A methionine projects from a helix in the middle of this binding site, with hydrophobic neighbors on one side, polar ones on the other and a loop alongside. It belongs to the target, a bacterial protein containing a sporulation initiation factor Spo0A C-terminal domain.

Target sequence: MSERTAKDAIKKIAKREGKSESEIRQEMEKAIMIGFLNKGTRNMWDNLFGVGKLPSPEEFITVLSMNVGKKKKWDKKAYF

The binder, an antibody Fv, starts as: VH: QVQLQESGPGLVKPSETLSLTCTVSGFSISIYSWHWVRQAPGKGLEWLGVIAGEENTAYNTPFTSRLTISVDTSKNQFSLKLSSVTAADTAVYYCARMGPYAFDHWGQGTLVTVSS VL: EIVLTQSPDFQSVTPKEKVTITCRASQSVGSALHWYQQKPDQSPKLLIKHATELVSGIPSRFSGSGSGTDFTLTINSLEAEDAATYYCQQFRVLPTTFGQGTKLEIK

Backbone model:
């Protein structure tokens, strides 16, 4: 999924939830920080995004969409 | 309106534990990430660590053996404990919230002096 | 750890002049660089996020530019109330780090 497609996904989520795009990005950033800090997923996180790196919401969606067909411990609840 | 307020003793003896609490109002502590930053007198800003959710923490490298950050969701508070303090730990301590991409809310800061 | 180096450390400035403060990162932070203003005895205040995005309520005389490793905070037509210490911060990689600060004083 390209960055443009990830931005479109954020717009769709915002419309569906009745929230602004800013609110959706903030919720995603919280979920990203929680996932980043989770010791049980540290290795998976580092492999997906780079060691110690905090992805933007768009980068997060893009990487997750590229890995949907693979069995990952990580699911949609982690981004919340 | 989101507000953060630091509280705790302003004077701590060397070798003891510095303990501070940040009380958050106007927003649930269960979302976003919550940070401690300090500033020694006349010096710059130094990030200490973060907590997200109830137990997800990371600490700046110099503090990994001495620092604990915890949260009490029932009181909407998060706390810092820094053990084995020395005069080098004398600083103004700030709590801060990470908003979209940056620290968008800060407490007013509390000076903690480490002295005999 | 990413080191941020600001320049200058200190500048004495005349009101209405243009002021430029630079921040250089030891490795790329993309656009994950933010600017804060801290007045004496106050907590830091966010001015610019993501290198270029002016925070709501911040005067338009403040602007930010740059990406990667080289960033600039500009104050077009300095006002007396802008006397403060300015910090850049990267939030691309933990640990998040700050520049050493740039103190602006009024002549």
């Amino acid at each position: 999924m390209s960055e443009r497609t990830a931005k479109d996904a954020i717009k769709k989520i915002a419309k569906r939830e009745g929230k602004s795009e800013s609110e959706i990005r903030q919720e995603m950033e919280k979920a990203i920080m929680i996932g980043f800090l989770n010791k049980g997923t540290r290795n998976m996180w580092d492999n997906l995004f780079g060691v110690g790196k905090l992805p933007s919401p768009e980068e997060f969606i893009t990487v997750l969409s590229m890995n949907v067909g693979k069995k990952k411990k990580w699911d949609k609840k982690a981004y919340f | 309106q989101v507000q953060l307020q630091e509280s705790g003793p302003g004077l701590v003896k060397p070798s003891e534990t510095l303990s501070l609490t940040c009380t958050v109002s106007g927003f649930s502590i269960s979302i976003y990430s919550w940070h401690w930053v300090r500033q020694a007198p006349g010096k710059g800003l130094e990030w200490l660590g973060v907590i997200a959710g109830e137990e997800n923490t990371a600490y700046n490298t110099p503090f990994t053996s001495r620092l604990t950050i915890s949260v009490d969701t029932s009181k909407n508070q998060f706390s810092l404990k820094l053990s084995s303090v020395t005069a080098a730990d004398t600083a103004v301590y700030y709590c801060a919230r990470m908003g979209p991409y940056a620290f968008d809310h800060w407490g007013q800061g509390t000076l903690v002096t480490v002295s005999s | 750890e990413i080191v941020l180096t600001q320049s200058p450390d200190f500048q004495s400035v005349t009101p209405k002049e243009k002021v430029t403060i630079t921040c250089r990162a030891s490795q790329s932070v993309g656009s994950a660089l933010h600017w804060y203003q801290q007045k004496p005895d106050q907590s830091p205040k966010l001015l610019i996020k993501h290198a270029t995005e002016l925070v709501s309520g911040i005067p338009s005389r403040f602007s930010g530019s740059g990406s990667g490793t080289d960033f600039t905070l500009t104050i077009n037509s300095l006002e007396a109330e802008d006397a403060a210490t300015y910090y850049c911060q990267q939030f691309r990689v933990l640990p998040t780090t700050f520049g050493q600060g740039t103190k602006l004083e009024i002549k």

HC and LC mark residues of the antibody's heavy and light chains, and residues without a prefix are the target's. Numbering runs sequentially along each chain. Every structure and every verdict on binding comes from computation, not measurement.

At the start, HC Y32, HC P100 and HC Y101 meet the helix at Q26 and E29, while HC M98 and LC F91 rest against the methionine, M33. HC V50 and HC N56 cover L37, and CDR-L3 pairs with the target loop's backbone at G52 and L54.

Candidate 1 is HC I31D + LC R92K. HC I31, in CDR-H1, leans on K30, while LC R92, in CDR-L3, hydrogen-bonds to the L54 backbone and forms a salt bridge with E59. Should this pair go into the affinity-maturation round?

Result: Yes; it is predicted to boost binding, and it becomes the current lead. HC D31 bonds to K30 through its backbone. LC K92 keeps the salt bridge and backbone pairing but loses a further bond to L54. An acid may suit the neighborhood of K30 better than isoleucine, though this pair alone cannot assign credit.

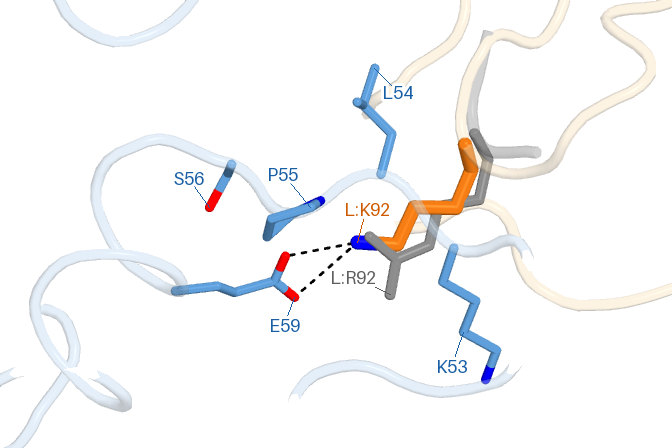
LC R92K near K53, L54 and E59, with the old side chain gray, the new one orange and target residues blue. Throughout, dashed lines are the polar contacts of just the one model drawn; some don't hold up in repeat predictions, and the text doesn't count them.

Candidate 2 is HC D31Y + HC A52I. HC D31 bonds to K30, and HC A52, in CDR-H2, grazes I34 and L37. Is this variant predicted to improve on the current lead?

Result: No, it is a large step backward. The complex cannot be modelled reliably, so there are no contacts to explain it. Two bulkier side chains may crowd the helix.

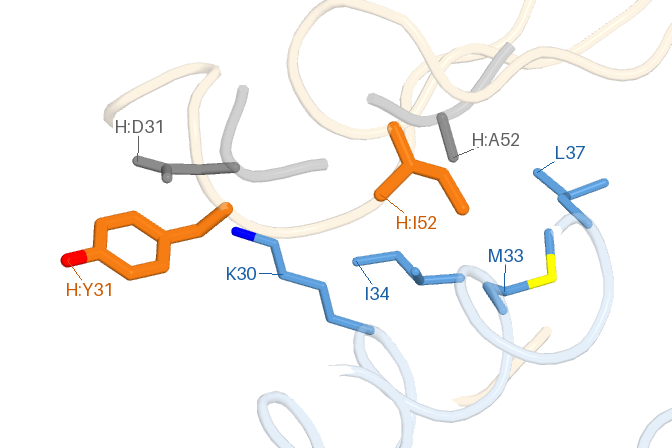
HC D31Y + HC A52I, shown with K30, M33, I34 and L37.

Candidate 3 is HC N56I + LC K92D. HC N56, in CDR-H2, lies against L37, and LC K92 engages L54 and E59. Which better describes this variant, a stronger binder than the current lead or a weaker one?

Result: A weaker one, by prediction. HC I56 still meets L37, while LC D92 keeps its backbone bond and trades the E59 salt bridge for one with K53. The cost could lie in that trade or in losing a polar group at HC 56.

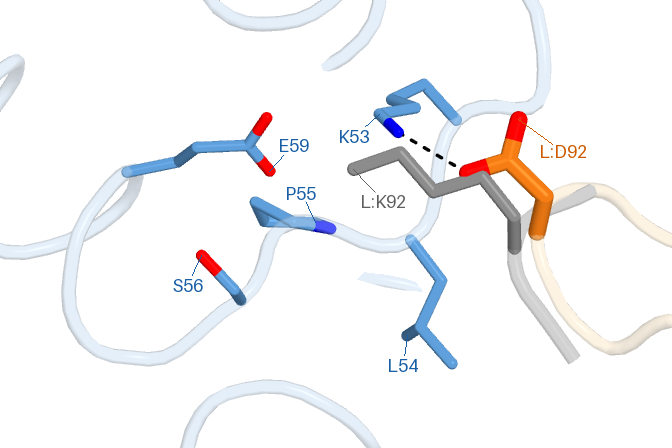
LC K92D beside K53, L54 and E59.

Candidate 4 is LC K92R alone, replacing the lysine that pairs with L54 and E59. Suppose it is introduced: what happens to binding?

Result: Little change is predicted, and the lysine stays. Arginine keeps both interactions, though it sits near the like charge of K53. The two bases seem interchangeable, which points to HC I31D as the source of the first gain.

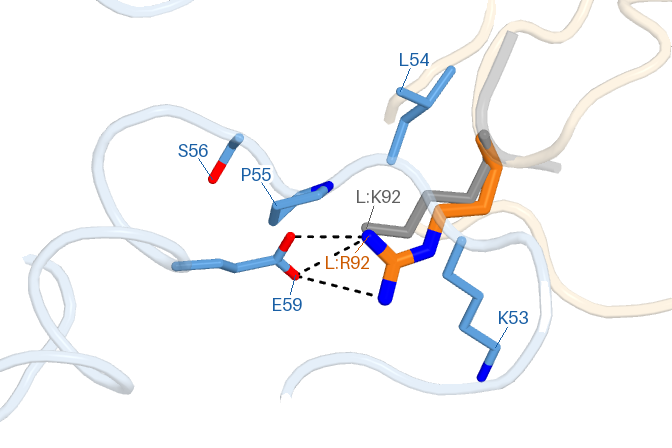
LC K92R beside K53, L54 and E59.

Candidate 5 is LC T96F, at a CDR-L3 threonine with no consistent target contact. Should it go into the maturation round?

Result: Yes; modelled binding improves, and this becomes the current lead. The ring only brushes M33 and L54, but its surroundings shift. HC S33 meets M33 and HC N56 bonds to the I34 backbone, while HC M98 leaves M33 and LC F91 leaves both M33 and L54. Phenylalanine may fill space beside this hydrophobic patch, although such light contact explains the gain only partly.

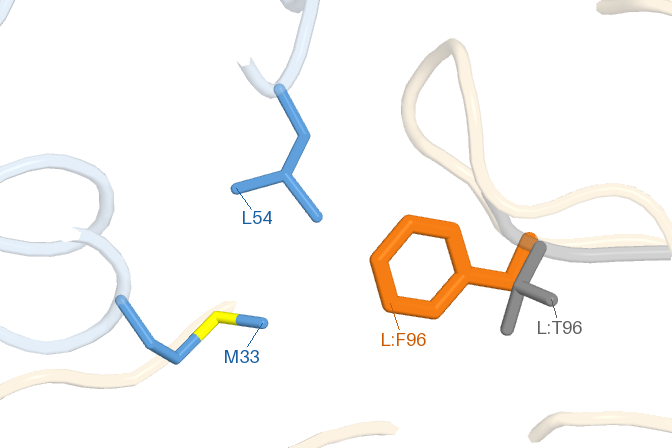
LC T96F with M33 and L54.

Candidate 6 is HC A52K + HC Y101N. HC A52 now rests on I34. HC Y101, in CDR-H3, lies across E29, M33 and L54 and hydrogen-bonds to the P55 backbone. Is this variant predicted to be an improvement?

Result: No, a step backward. HC K52 reaches I34 and L37, but HC N101 retains only E29. New hydrogen bonds elsewhere, including LC H50 to E29, do not compensate. Losing a ring that spans helix and loop is a plausible cause, though the lysine may contribute.

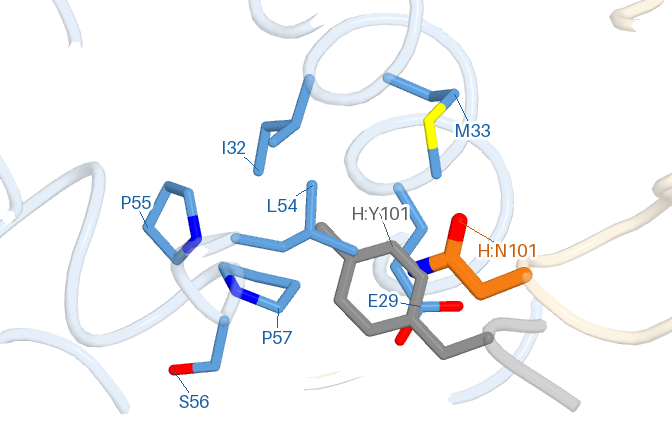
HC Y101N among E29, M33, L54 and P55.

Candidate 7 is HC Y101W + LC L94D. It replaces the same spanning tyrosine, plus a CDR-L3 leucine that sits against F36 and pairs backbones with G52. Is it a stronger binder than the current lead, or a weaker one?

Result: A weaker one, as computed. HC W101 covers E29, I32, M33 and L54 but lacks the bond to P55. LC D94 keeps both contacts, yet places a charge against the nonpolar F36. Either the missing tyrosine hydroxyl or that mismatch could be responsible.

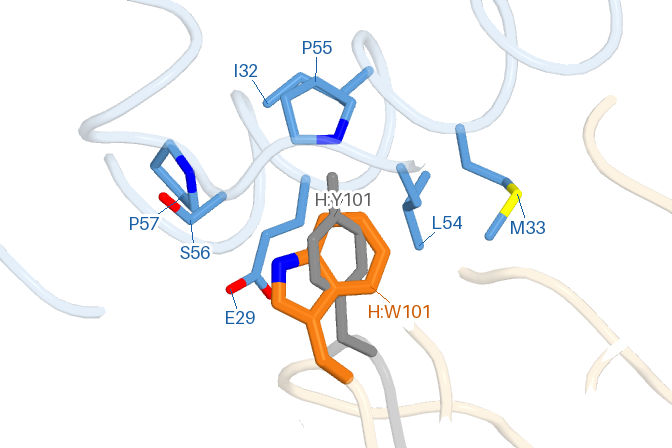
HC Y101W among E29, I32, M33, L54 and P55.

Candidate 8 is HC D31S + HC N56H. In the current lead, HC D31 only skims K30, while HC N56 bonds to the I34 backbone and touches L37 and N38. What would these mutations do to binding?

Result: Probably very little, according to the prediction, and neither is kept. HC S31 still skims K30, and HC H56 holds L37 and N38 without the hydrogen bond. Neither the acid nor that bond appears essential.

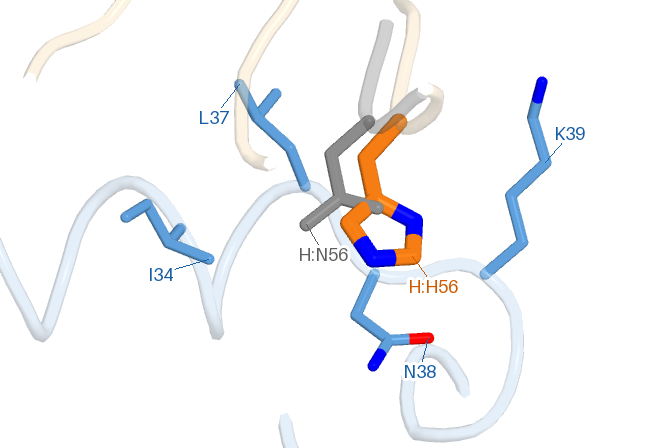
HC N56H next to I34, L37 and N38.

Candidate 9 is HC N56Q, lengthening the amide that contacts I34, L37 and N38. Does it belong in the maturation round?

Result: It is optional; predicted binding seems unaffected, and asparagine stays. Glutamine, like histidine, gives up the I34 bond but remains against L37 and N38, suggesting that several polar side chains can serve here.

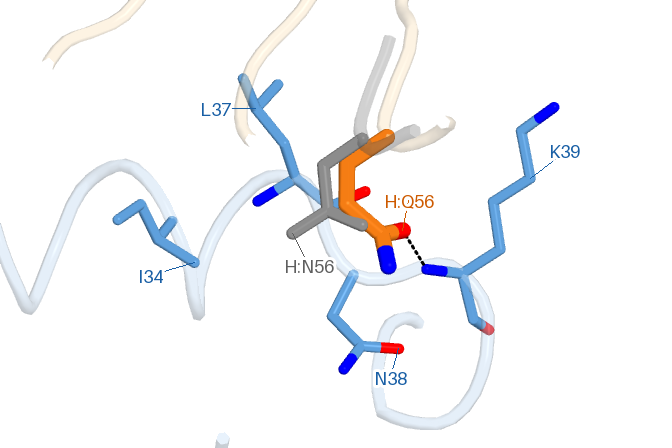
HC N56Q next to I34, L37 and N38.

Candidate 10 is HC S33F, at a CDR-H1 serine that touches M33. Is it predicted to improve on the current lead?

Result: No, the two are roughly equal, and serine stays. The ring spreads over K30, M33, I34 and L37, while HC N56 loses its bond to I34. The wider contact brings no evident benefit, perhaps because fitting the ring has its own cost.

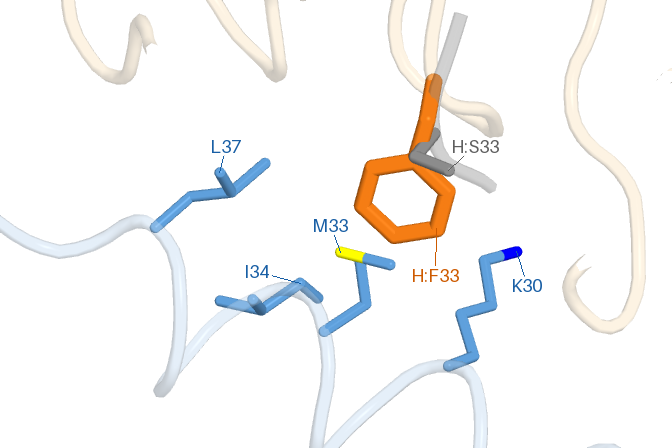
HC S33F with K30, M33, I34 and L37.

Candidate 11 is HC P100L + LC K92R. HC P100, in CDR-H3, rests on Q26, and LC K92 pairs with L54 and E59. Which describes this variant better, stronger or weaker?

Result: Stronger, by prediction, and it becomes the current lead. HC L100 lies along S22, R25 and Q26, and its backbone bonds to Q26 and E29. HC D31 and HC Y32 also engage Q26, and HC A52 gains M33. LC R92 behaves as in candidate 4, where it made little difference, so leucine is the likelier cause. Replacing proline frees a backbone NH and offers a longer side chain to the helix.

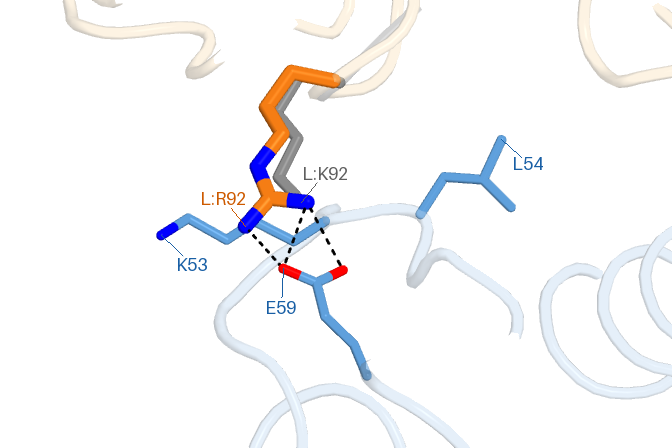
LC K92R with K53, L54 and E59.

Candidate 12 is HC G99H, at a CDR-H3 glycine that just reaches Q26. Suppose histidine takes its place: how does binding respond?

Result: Hardly any change is expected, and glycine stays. HC H99 settles against Q26, and HC D31 gains a salt bridge with K30. There seems to be room for a side chain here, but little reward for one.

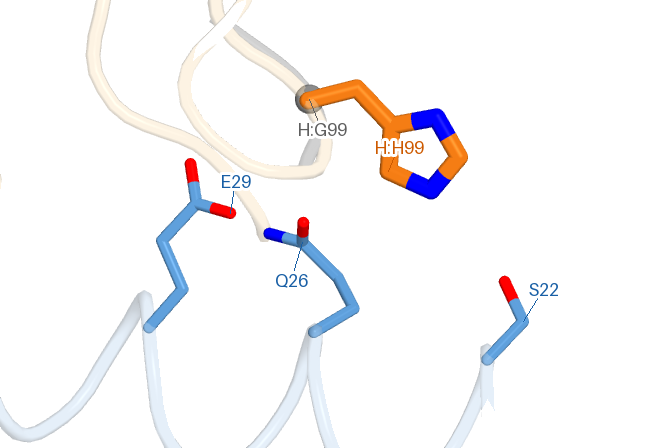
HC G99H near S22, Q26 and E29.

Candidate 13 is HC D31Q, replacing an aspartate whose backbone now bonds to Q26. Should it enter the maturation round?

Result: It is optional; computed binding holds steady, and aspartate stays. HC Q31 makes only glancing contact with Q26 and K30. With serine also tolerated, polarity may matter more here than negative charge.

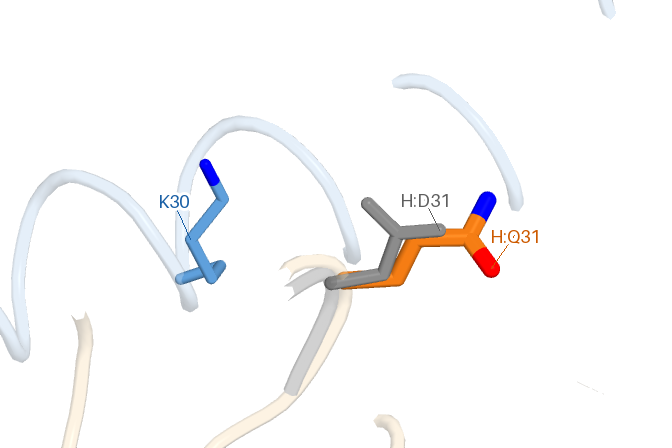
HC D31Q beside K30.

Candidate 14 is HC G99S + LC R92D. HC G99 grazes Q26, while LC R92 pairs with L54 and E59, close to the positive K53. Is an improvement predicted?

Result: No, it comes out about level, and neither mutation is kept. HC S99 hydrogen-bonds to Q26. LC D92 forms a salt bridge with K53 and preserves the L54 backbone bond. The target seems to offer a partner for either charge, which casts suspicion on HC N56I in candidate 3, although the serine could be masking a cost here.

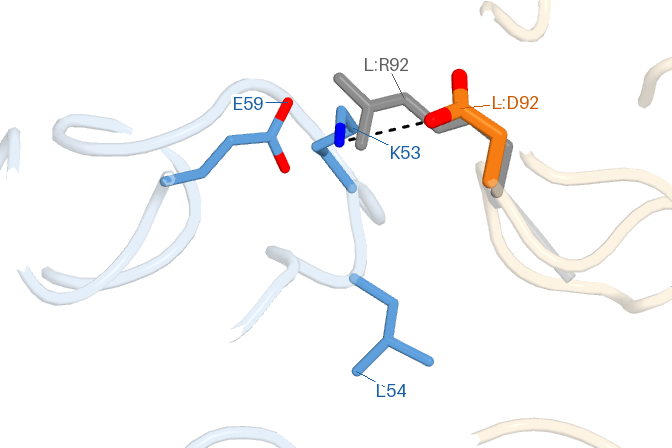
LC R92D with K53, L54 and E59.

Candidate 15 is HC A52D + HC G99H. HC A52 sits against M33 and I34, and HC G99 lies at the edge of Q26. Is this a stronger binder than the current lead, or a weaker one?

Result: Neither; it is predicted to bind equivalently and is not carried forward. HC D52 touches I34 and L37, and HC H99 again meets Q26. The contacts do not explain why an acid is tolerated beside these hydrophobic residues, though its modest size may help.

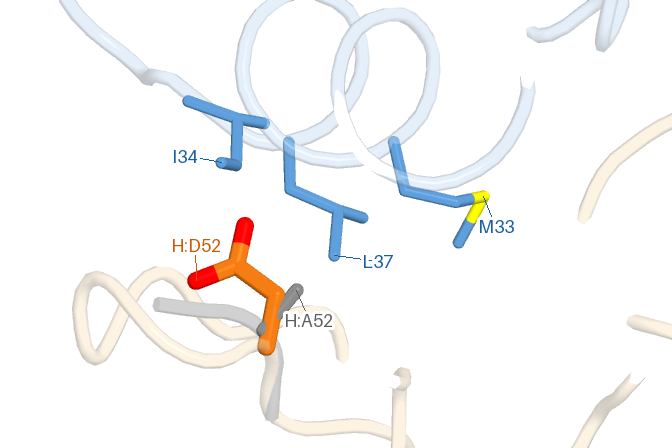
HC A52D near M33, I34 and L37.

Candidate 16 is HC Y32Q + HC Y101N. HC Y32, in CDR-H1, leans on Q26, while HC Y101 touches E29 and L54 and bonds to E29 and P55. What would replacing both rings do to binding?

Result: It is predicted to weaken. HC Q32 only brushes Q26 and K30. HC N101 adds a hydrogen bond to E29 but loses L54 and P55. As in candidate 6, the broken link between helix and loop is a likely factor, though the other mutation may share the blame.

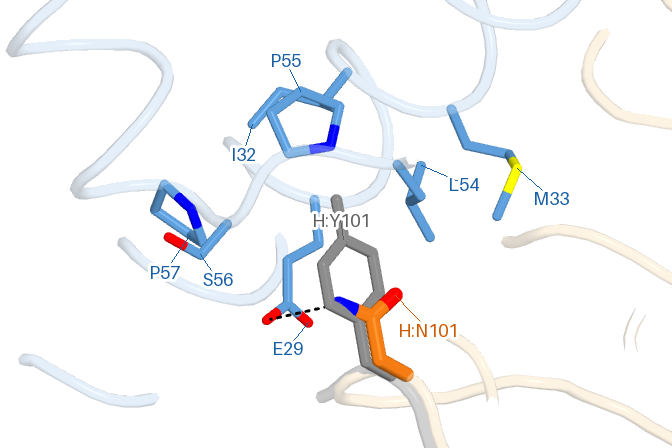
HC Y101N with E29, M33, L54 and P55.

Candidate 17 is HC T57V + LC F96Y. HC T57, in CDR-H2, scarcely reaches L37, and LC F96 now rests on L54. Should this pair go into the maturation round?

Result: No; it is predicted to undermine binding. HC V57 remains marginal, LC Y96 only skims M33 and L54, and HC D31 and HC N56 lose their hydrogen bonds to the helix. A hydroxyl may be unwelcome at this hydrophobic patch, but the valine's effect cannot be separated out.

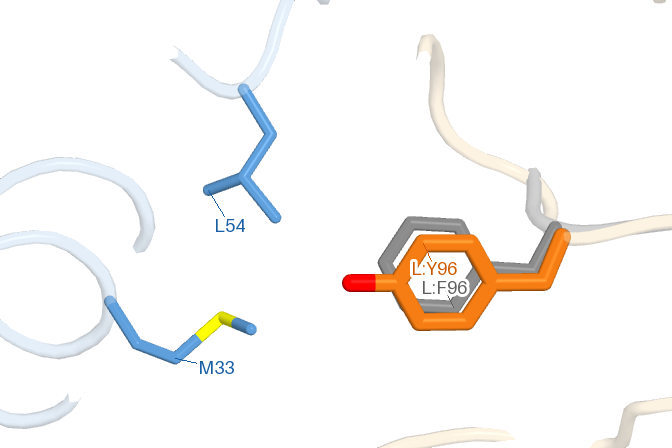
LC F96Y with M33 and L54.

The best design overall is candidate 11, which carries HC I31D + HC P100L + LC T96F, with LC 92 back at its original arginine. It is predicted to bind far better than the start, and its interface is modelled with confidence.

Final sequence: VH: QVQLQESGPGLVKPSETLSLTCTVSGFSISDYSWHWVRQAPGKGLEWLGVIAGEENTAYNTPFTSRLTISVDTSKNQFSLKLSSVTAADTAVYYCARMGLYAFDHWGQGTLVTVSS VL: EIVLTQSPDFQSVTPKEKVTITCRASQSVGSALHWYQQKPDQSPKLLIKHATELVSGIPSRFSGSGSGTDFTLTINSLEAEDAATYYCQQFRVLPFTFGQGTKLEIK

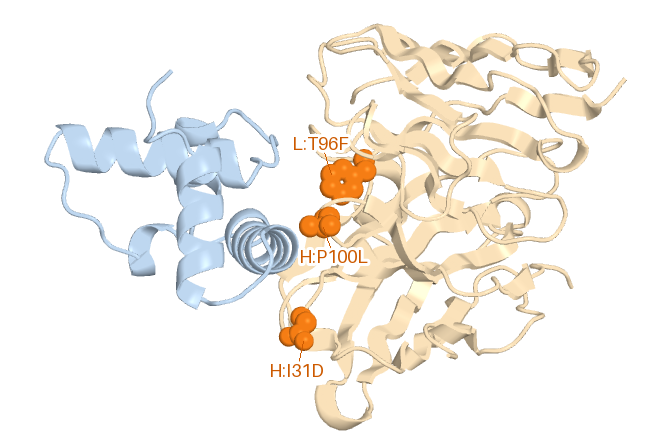
The whole final complex, with the target pale blue, the binder pale orange and side chains that differ from the start as orange spheres.

Against this target, the predictions favor a binder that holds the helix and the neighboring loop together. On the helix, they favor leucine over proline at HC 100, where the side chain covers S22, R25 and Q26 and the backbone bonds to Q26 and E29. Tyrosine at HC 101 links E29 to L54 and P55; every candidate replacing it fares worse, although each also carries a second mutation. On the loop, they favor phenylalanine at LC 96 against L54, leucine at LC 94 beside F36, and backbone pairing through LC 92 and LC 94.

There is more freedom elsewhere. HC 31 and HC 56 accept several polar residues, HC 33 and HC 99 take larger side chains without benefit, and LC 92 takes either base and, in one pairing, aspartate.

The predictions argue most strongly against adding bulk at HC 31 and HC 52 together. More tentatively, since the evidence comes from paired mutations, they disfavor lysine at HC 52, isoleucine at HC 56, losing the ring at HC 32, and added polarity where LC 94 and LC 96 face the target's hydrophobic surface.